The starting design is an 88-residue minibinder that lays two of its helices against a largely helical surface of FlaF, a flagellar biosynthesis regulator from Alphaproteobacteria.

Target sequence: MYNFSYAEAIDDYGRDQRAEEREAMDIVIGQLERAREMGPRSREAIEAIYNTRRLWSFFIDNLAEETNELPVEIRADLISIGIWVIKELERIRRQETDSLDALIEINIIIRDSLAR

Starting binder sequence: MREEEIRELRRKAFEKFLKAGRKIREEKGRPPTEEEMEEILLEIAKELGIDEEFLKSLSEEELLEFLFGGENYDAYLPAMALLFRRAR

Computed backbone of the complex, before any changes:
């Protein structure tokens, strides 16, 4: 019993992957927003930093693969943003900045871009 | 101005830029135009206390380097590209 042909499965998998990425970003955005409320040195901020770093490390790895379906220019842009995100998370961890606002805004922008 | 103060000023400018760009995208259902982005950048610079006539004398590239230079500039261009990405 097959649910899809291979061609249909590939198309649906790509679209489902984008939806899963949006959902993961929703979770991380919520964690970052709560971390902002609780403070950059709170337990909530530690969790948000960890999860956001894991998510963007995963994105960067997927974006670097040649089988990724996104255009090369978009992949390069997203990788550059991901590198910035990881660096900003480290600045917060090292207490070099206290603001989570740019992290939250960037992740919202990217999530909304994944709407397609 | 001390280098640390300049970095904090630029970080705040980047935060304001992202918020304003996202607000336009949400309110209008489209990316900001180049004209709207220039207006955002000038407004941010004015909020930061920079002389308006000086700001208007700068090219867009000069304004971006002035406001964002250093570590935030690497994310600014990709963020601009994604904000300008056309809806399907």

Binder helix 1 presents F14 to target W84, L18 to target A102, E105, I106 and I109, and K19 and R22 to the target's acidic D101 and E105. Binder helix 5 sets A75, P78, L82 and L83 against a patch that includes target L78, I81, W84 and I109. Every structure and binding outcome here is computed, not measured. Each variant changes the running best, which at first is this starting design.

Here's the takeaway for R25F: predicted binding deteriorates. Binder R25, on helix 1, only grazes target I109, D112 and S113, and with phenylalanine there the complex cannot be modelled reliably. This partly polar edge may suit a flexible, positive side chain better than an aromatic ring.

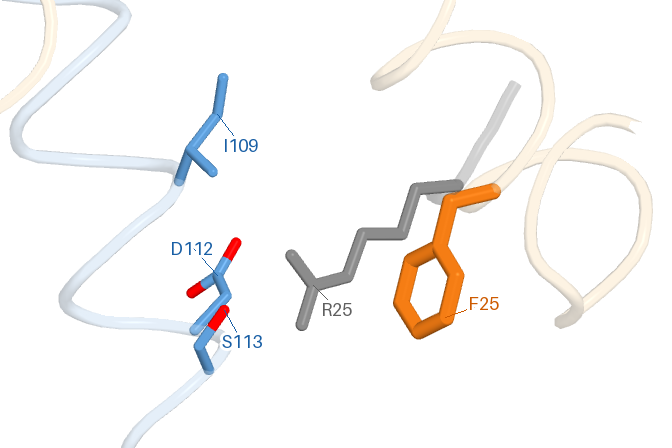
R25F is laid onto the earlier pose near target I109, D112 and S113, with the old side chain gray, the new one orange and target residues blue. Throughout, dashed lines are the polar contacts of just the one model drawn; a bond that most other predictions lack is treated as absent in the text.

Next is K19E+A75Y, a predicted regression from the running best. Binder K19 forms a salt bridge with target D101, and binder A75 rests against target W84. The variant finds no clear placement. Glutamate may repel the target's aspartate and tyrosine may crowd its tryptophan, but the two effects cannot be separated.

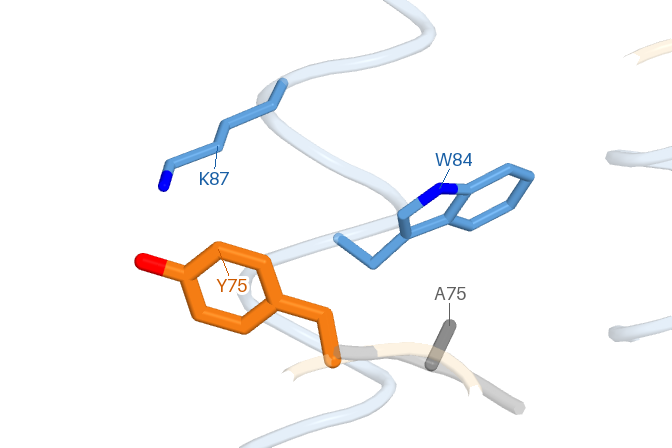
A75Y is overlaid on the earlier pose beside target W84 and K87.

Assessed against the target, L18I+A75F is expected to bind less strongly than the running best. Both changes keep nonpolar character while altering shape, one against target A102, I106 and I109, the other against target W84. No dependable arrangement emerges, so matching hydrophobicity alone seems insufficient.

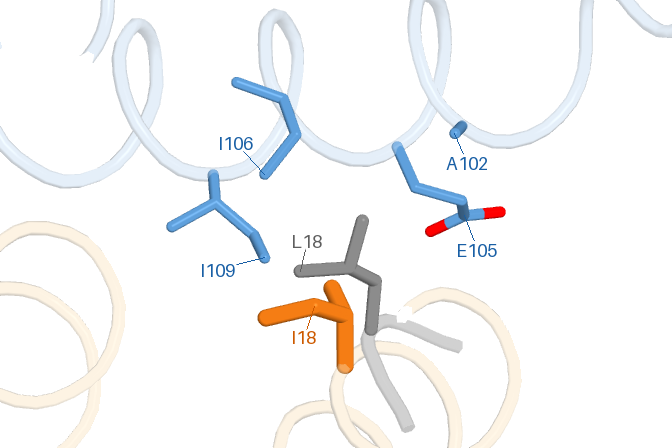
L18I is shown with target A102, E105, I106 and I109.

For L18R+R85M, the takeaway is that modelled binding deteriorates. Binder L18 occupies a mostly nonpolar patch, whereas binder R85, in a loop, merely brushes target I74 and S113. The new contacts are uncertain. Burying arginine's charge is a plausible cost, though methionine may contribute too.

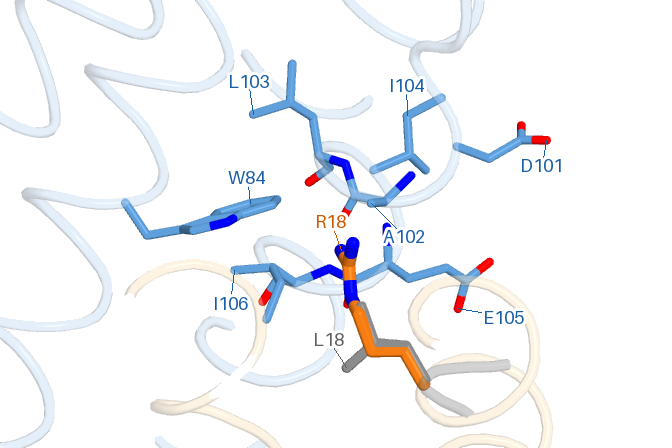
L18R is placed on the earlier pose among target residues including A102, E105 and I106.

With L18K+L82Y, the prediction is a step back from the running best. Lysine brings charge to the same nonpolar patch, while tyrosine replaces a binder leucine nestled against target L78 and I81. Either the charge or the larger ring could explain why the binder no longer settles into a definite position.

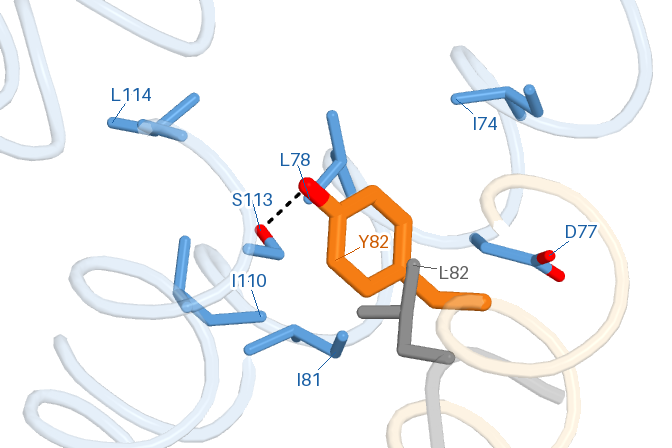
L82Y is shown among target residues including D77, L78, I81 and I110.

The L18I variant, taken alone, is predicted to bind less strongly than the running best. Leucine's fit against target A102, E105, I106 and I109 gives way to an uncertain complex. Isoleucine has the same atoms but branches nearer the backbone and favors helices less, so shape or helix stability probably matters here.

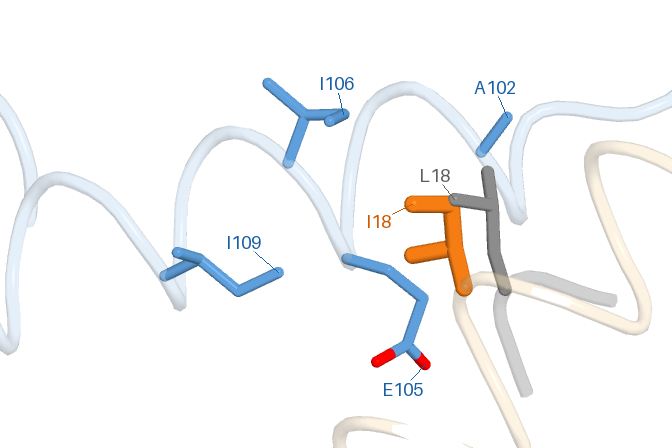
The single change L18I faces target A102, E105, I106 and I109.

The takeaway for R22E is that computed binding weakens. Binder R22 does two jobs: its charged tip pairs with target E105, and the side chain lies along target I108 and I109. Glutamate is shorter and oppositely charged, so it probably does neither well, and the variant has no convincing placement.

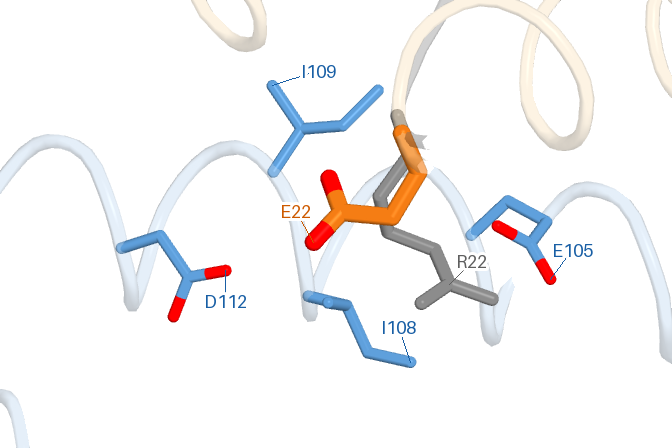
R22E is overlaid on the earlier pose near target E105, I108, I109 and D112.

For R11A, the prediction is essentially no change from the running best. Binder R11 touches target T97 but sits near the like charge of target R91. Alanine makes no lasting contact, and binder E15 loses its hydrogen bond to target S99. Relief of repulsion may balance the lost contacts. The change is not kept.

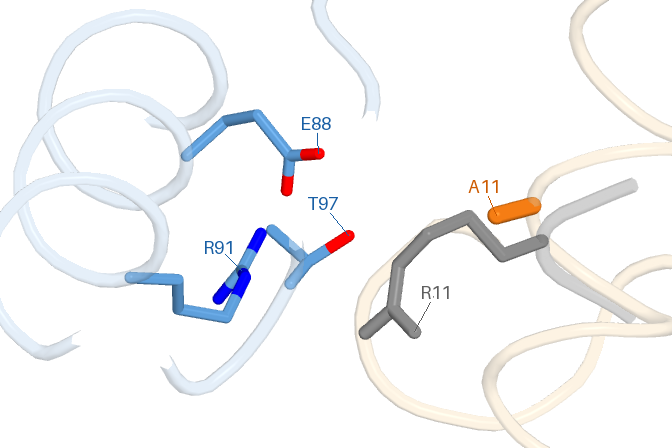
R11A is shown with target E88, R91 and T97.

The E15T+A75L variant is expected to bind about as strongly as the running best. Threonine still touches target D101 without bringing a negative charge near it, but gives up the hydrogen bond to target S99. Leucine skims target S80 instead of resting on target W84. Binder N72 also loses its hydrogen bond to that tryptophan, and binder K19 its salt bridge. Neither change is carried forward.

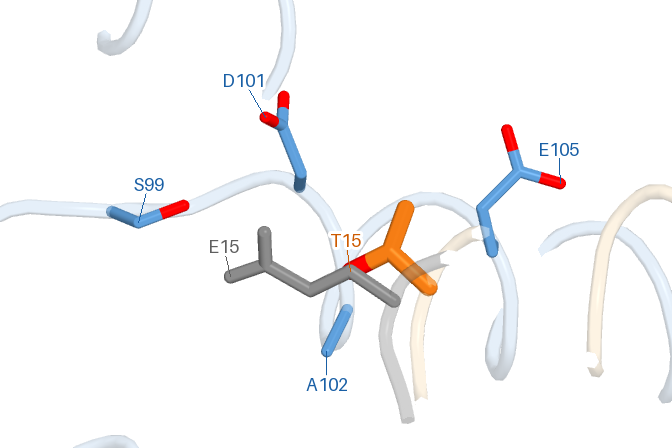
E15T is shown with target S99, D101, A102 and E105.

Here's the takeaway for A75L alone: predicted binding deteriorates. With leucine replacing the alanine against target W84, no reliable complex is found, which suggests little spare room. E15T apparently offsets this cost in the previous variant, a reminder that a neutral pair can hide a harmful member.

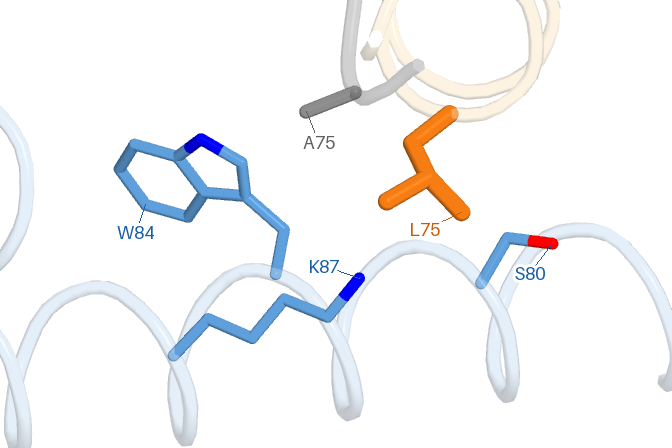
A75L is shown with target S80, W84 and K87.

Next is R11D+E34D, a predicted improvement on the running best. Binder D11 now forms a salt bridge with target R91, turning repulsion into attraction. Binder E71 loses its own bridge to that arginine, while binder D74 gains one to target K87 and binder F14 reaches target A102. Binder position 34, on helix 2, has no lasting target contact either way, so R11D is the likelier cause, although it is not isolated. Both changes enter the running best.

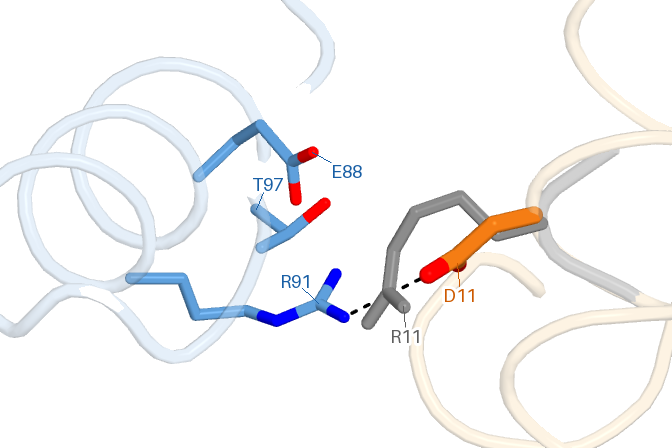
R11D is shown with target E88, R91 and T97.

The D11R+R22E variant is computed to bind far less strongly than this new running best. The changes reverse the binder's side of the salt bridges to target R91 and E105, and the binding arrangement becomes unclear. Both plausibly introduce repulsion, in keeping with the earlier result for R22E alone.

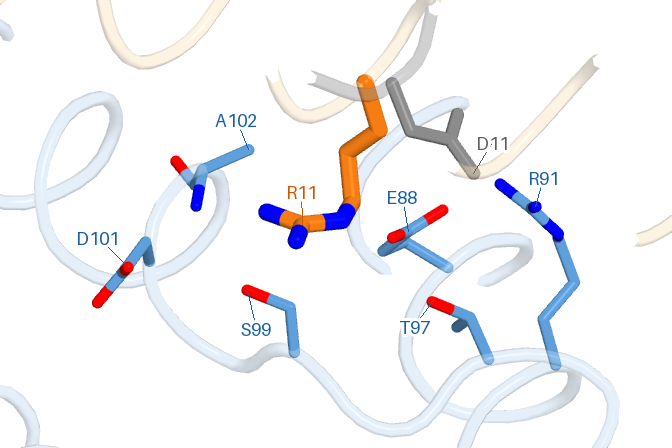
D11R is laid onto the earlier pose near target residues including E88, R91 and T97.

For F14A+R85G, the takeaway is that modelled binding deteriorates sharply. Binder F14 spans target W84 and A102, while binder R85 has no persistent partner in the running best. The variant cannot be placed with confidence. Losing the ring probably leaves a gap, though a more flexible loop could also matter.

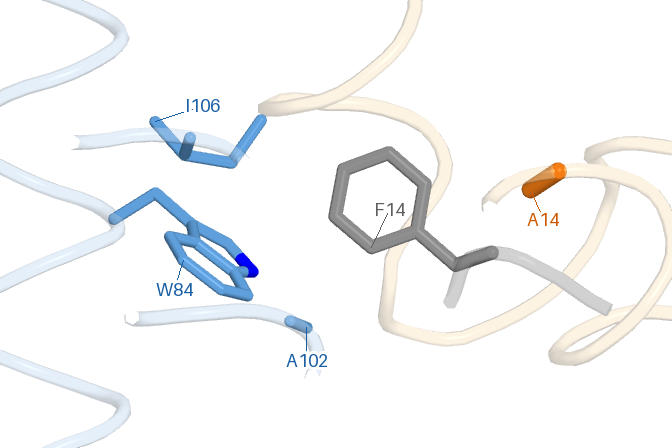
F14A is shown with target W84, A102 and I106.

With D11F+D74K, the prediction is a large regression from the running best. The two binder aspartates pair with target R91 and K87, and replacing them leaves no trustworthy model of the complex. One charge is removed and the other reversed, so this basic part of the target seems to favor acidic partners.

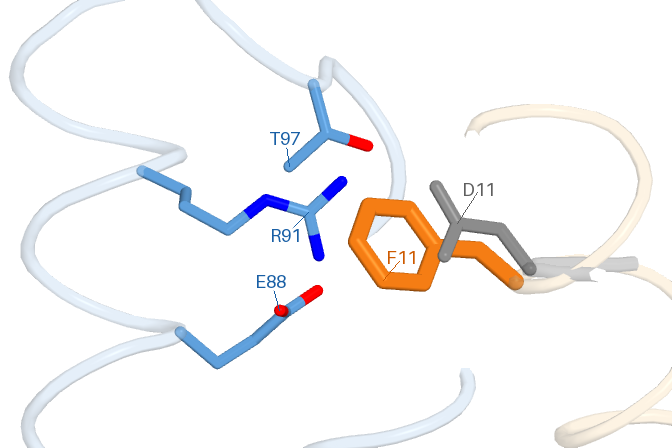
D11F is overlaid on the earlier pose beside target E88, R91 and T97.

Assessed against the target, L18H+R88K is expected to bind far less strongly than the running best. Histidine brings a polar ring to leucine's place against target A102, I106 and I109, while the binder's terminal R88 has no regular contact to lose. The new geometry is unresolved. Earlier variants cast suspicion on L18H, without clearing R88K.

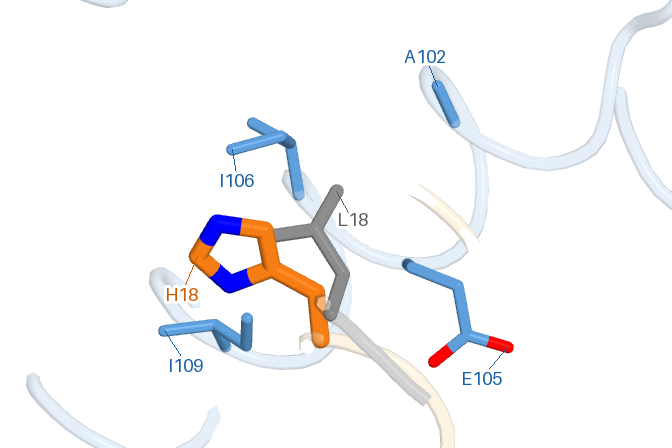
L18H is placed on the earlier pose against target A102, E105, I106 and I109.

The takeaway for R88Q is that predicted binding improves greatly. Where arginine makes no lasting contact, glutamine just brushes target R18. Elsewhere, binder P78 gains contact with target S80 and binder L82 with target D77 and L78, while binder K19 loses its bridge to target D101. Removing a positive charge near a target arginine may let helix 5 seat better, but glutamine's own contact hardly explains so large a gain. R88Q joins the running best.

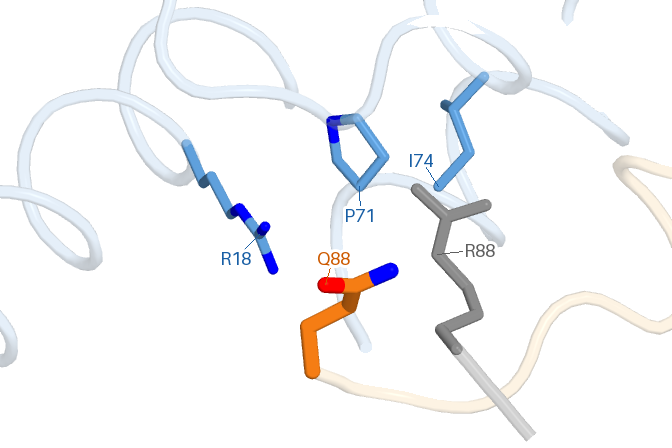
R88Q is shown near target R18, P71 and I74, with the old binder laid onto the new pose.

Next is M80A, a large predicted regression from the running best. Neither side chain at this helix 5 position holds a contact with the target. Yet binder L82 loses touch with target D77 and L78, and binder R85 pairs with that aspartate instead. Methionine may support the helix from within the binder.

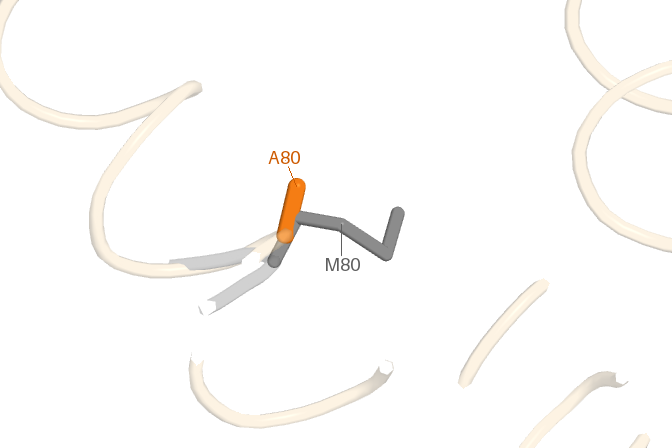
M80A is shown with no target residue close enough to draw.

The Y76G variant is predicted to bind far less strongly than the running best. Binder Y76 has no consistent target partner, so direct contacts do not explain why the complex becomes ill-defined. Glycine removes a large side chain and loosens the backbone, which may destabilize helix 5.

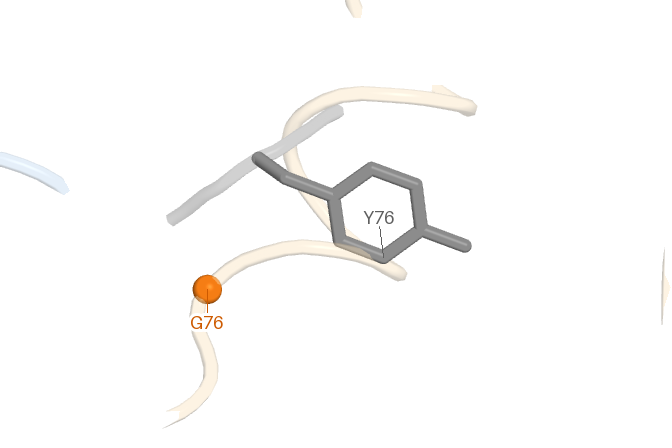
Y76G is laid onto the earlier pose, with no target residue near enough to draw.

For L82K+L83A, the takeaway is that computed binding deteriorates greatly. Binder L82 lies against target D77, L78 and I110, and binder L83 against target I109. The variant has no secure placement. Charging one side chain and shortening the other probably disrupts this largely hydrophobic contact, though their shares are unknown.

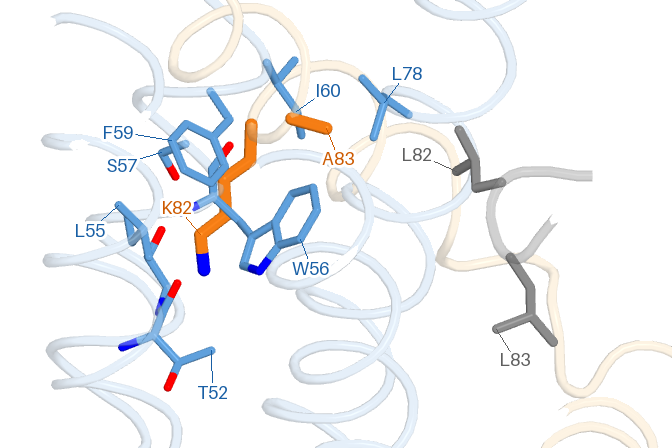
L82K+L83A is overlaid on the earlier pose, with target residues including W56, I60 and L78.

The best design overall carries R11D+E34D+R88Q. It has a confidently modelled interface and is predicted to bind far better than the start.

Final binder sequence: MREEEIRELRDKAFEKFLKAGRKIREEKGRPPTDEEMEEILLEIAKELGIDEEFLKSLSEEELLEFLFGGENYDAYLPAMALLFRRAQ

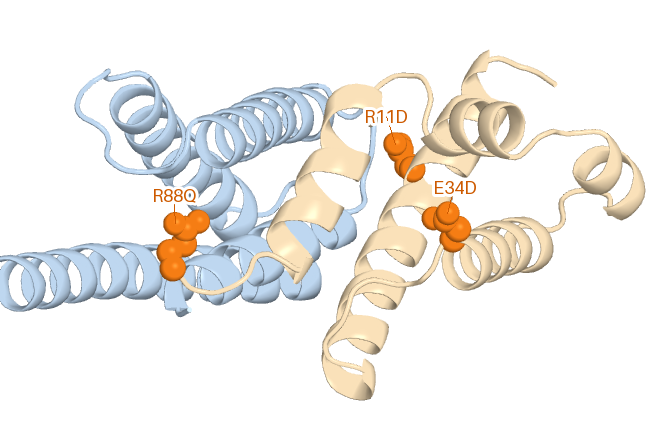
The final complex shows the target in pale blue, the binder in pale orange and the side chains changed by R11D+E34D+R88Q as orange spheres.

Against FlaF, the predictions favor a closely fitted nonpolar center. On binder helix 1, that means an aromatic F14 against target W84 and leucine at position 18, where even isoleucine falls short. On binder helix 5, it means a small A75 together with P78, L82 and L83, apparently supported by Y76 and M80. The evidence for F14, L82 and L83 comes from their contacts and from paired changes only.

Around that center, the predictions favor complementary charges: an acid at binder position 11 facing target R91, arginine at binder position 22 facing target E105, and arginine at binder position 25, which pairs with target D112 in the final model. At binder position 88, near target R18, they prefer neutral glutamine to arginine. They argue against charged or polar groups in the nonpolar center, extra bulk at binder position 75, reversing the charge of a salt-bridge partner, and trimming large side chains merely because they do not touch the target.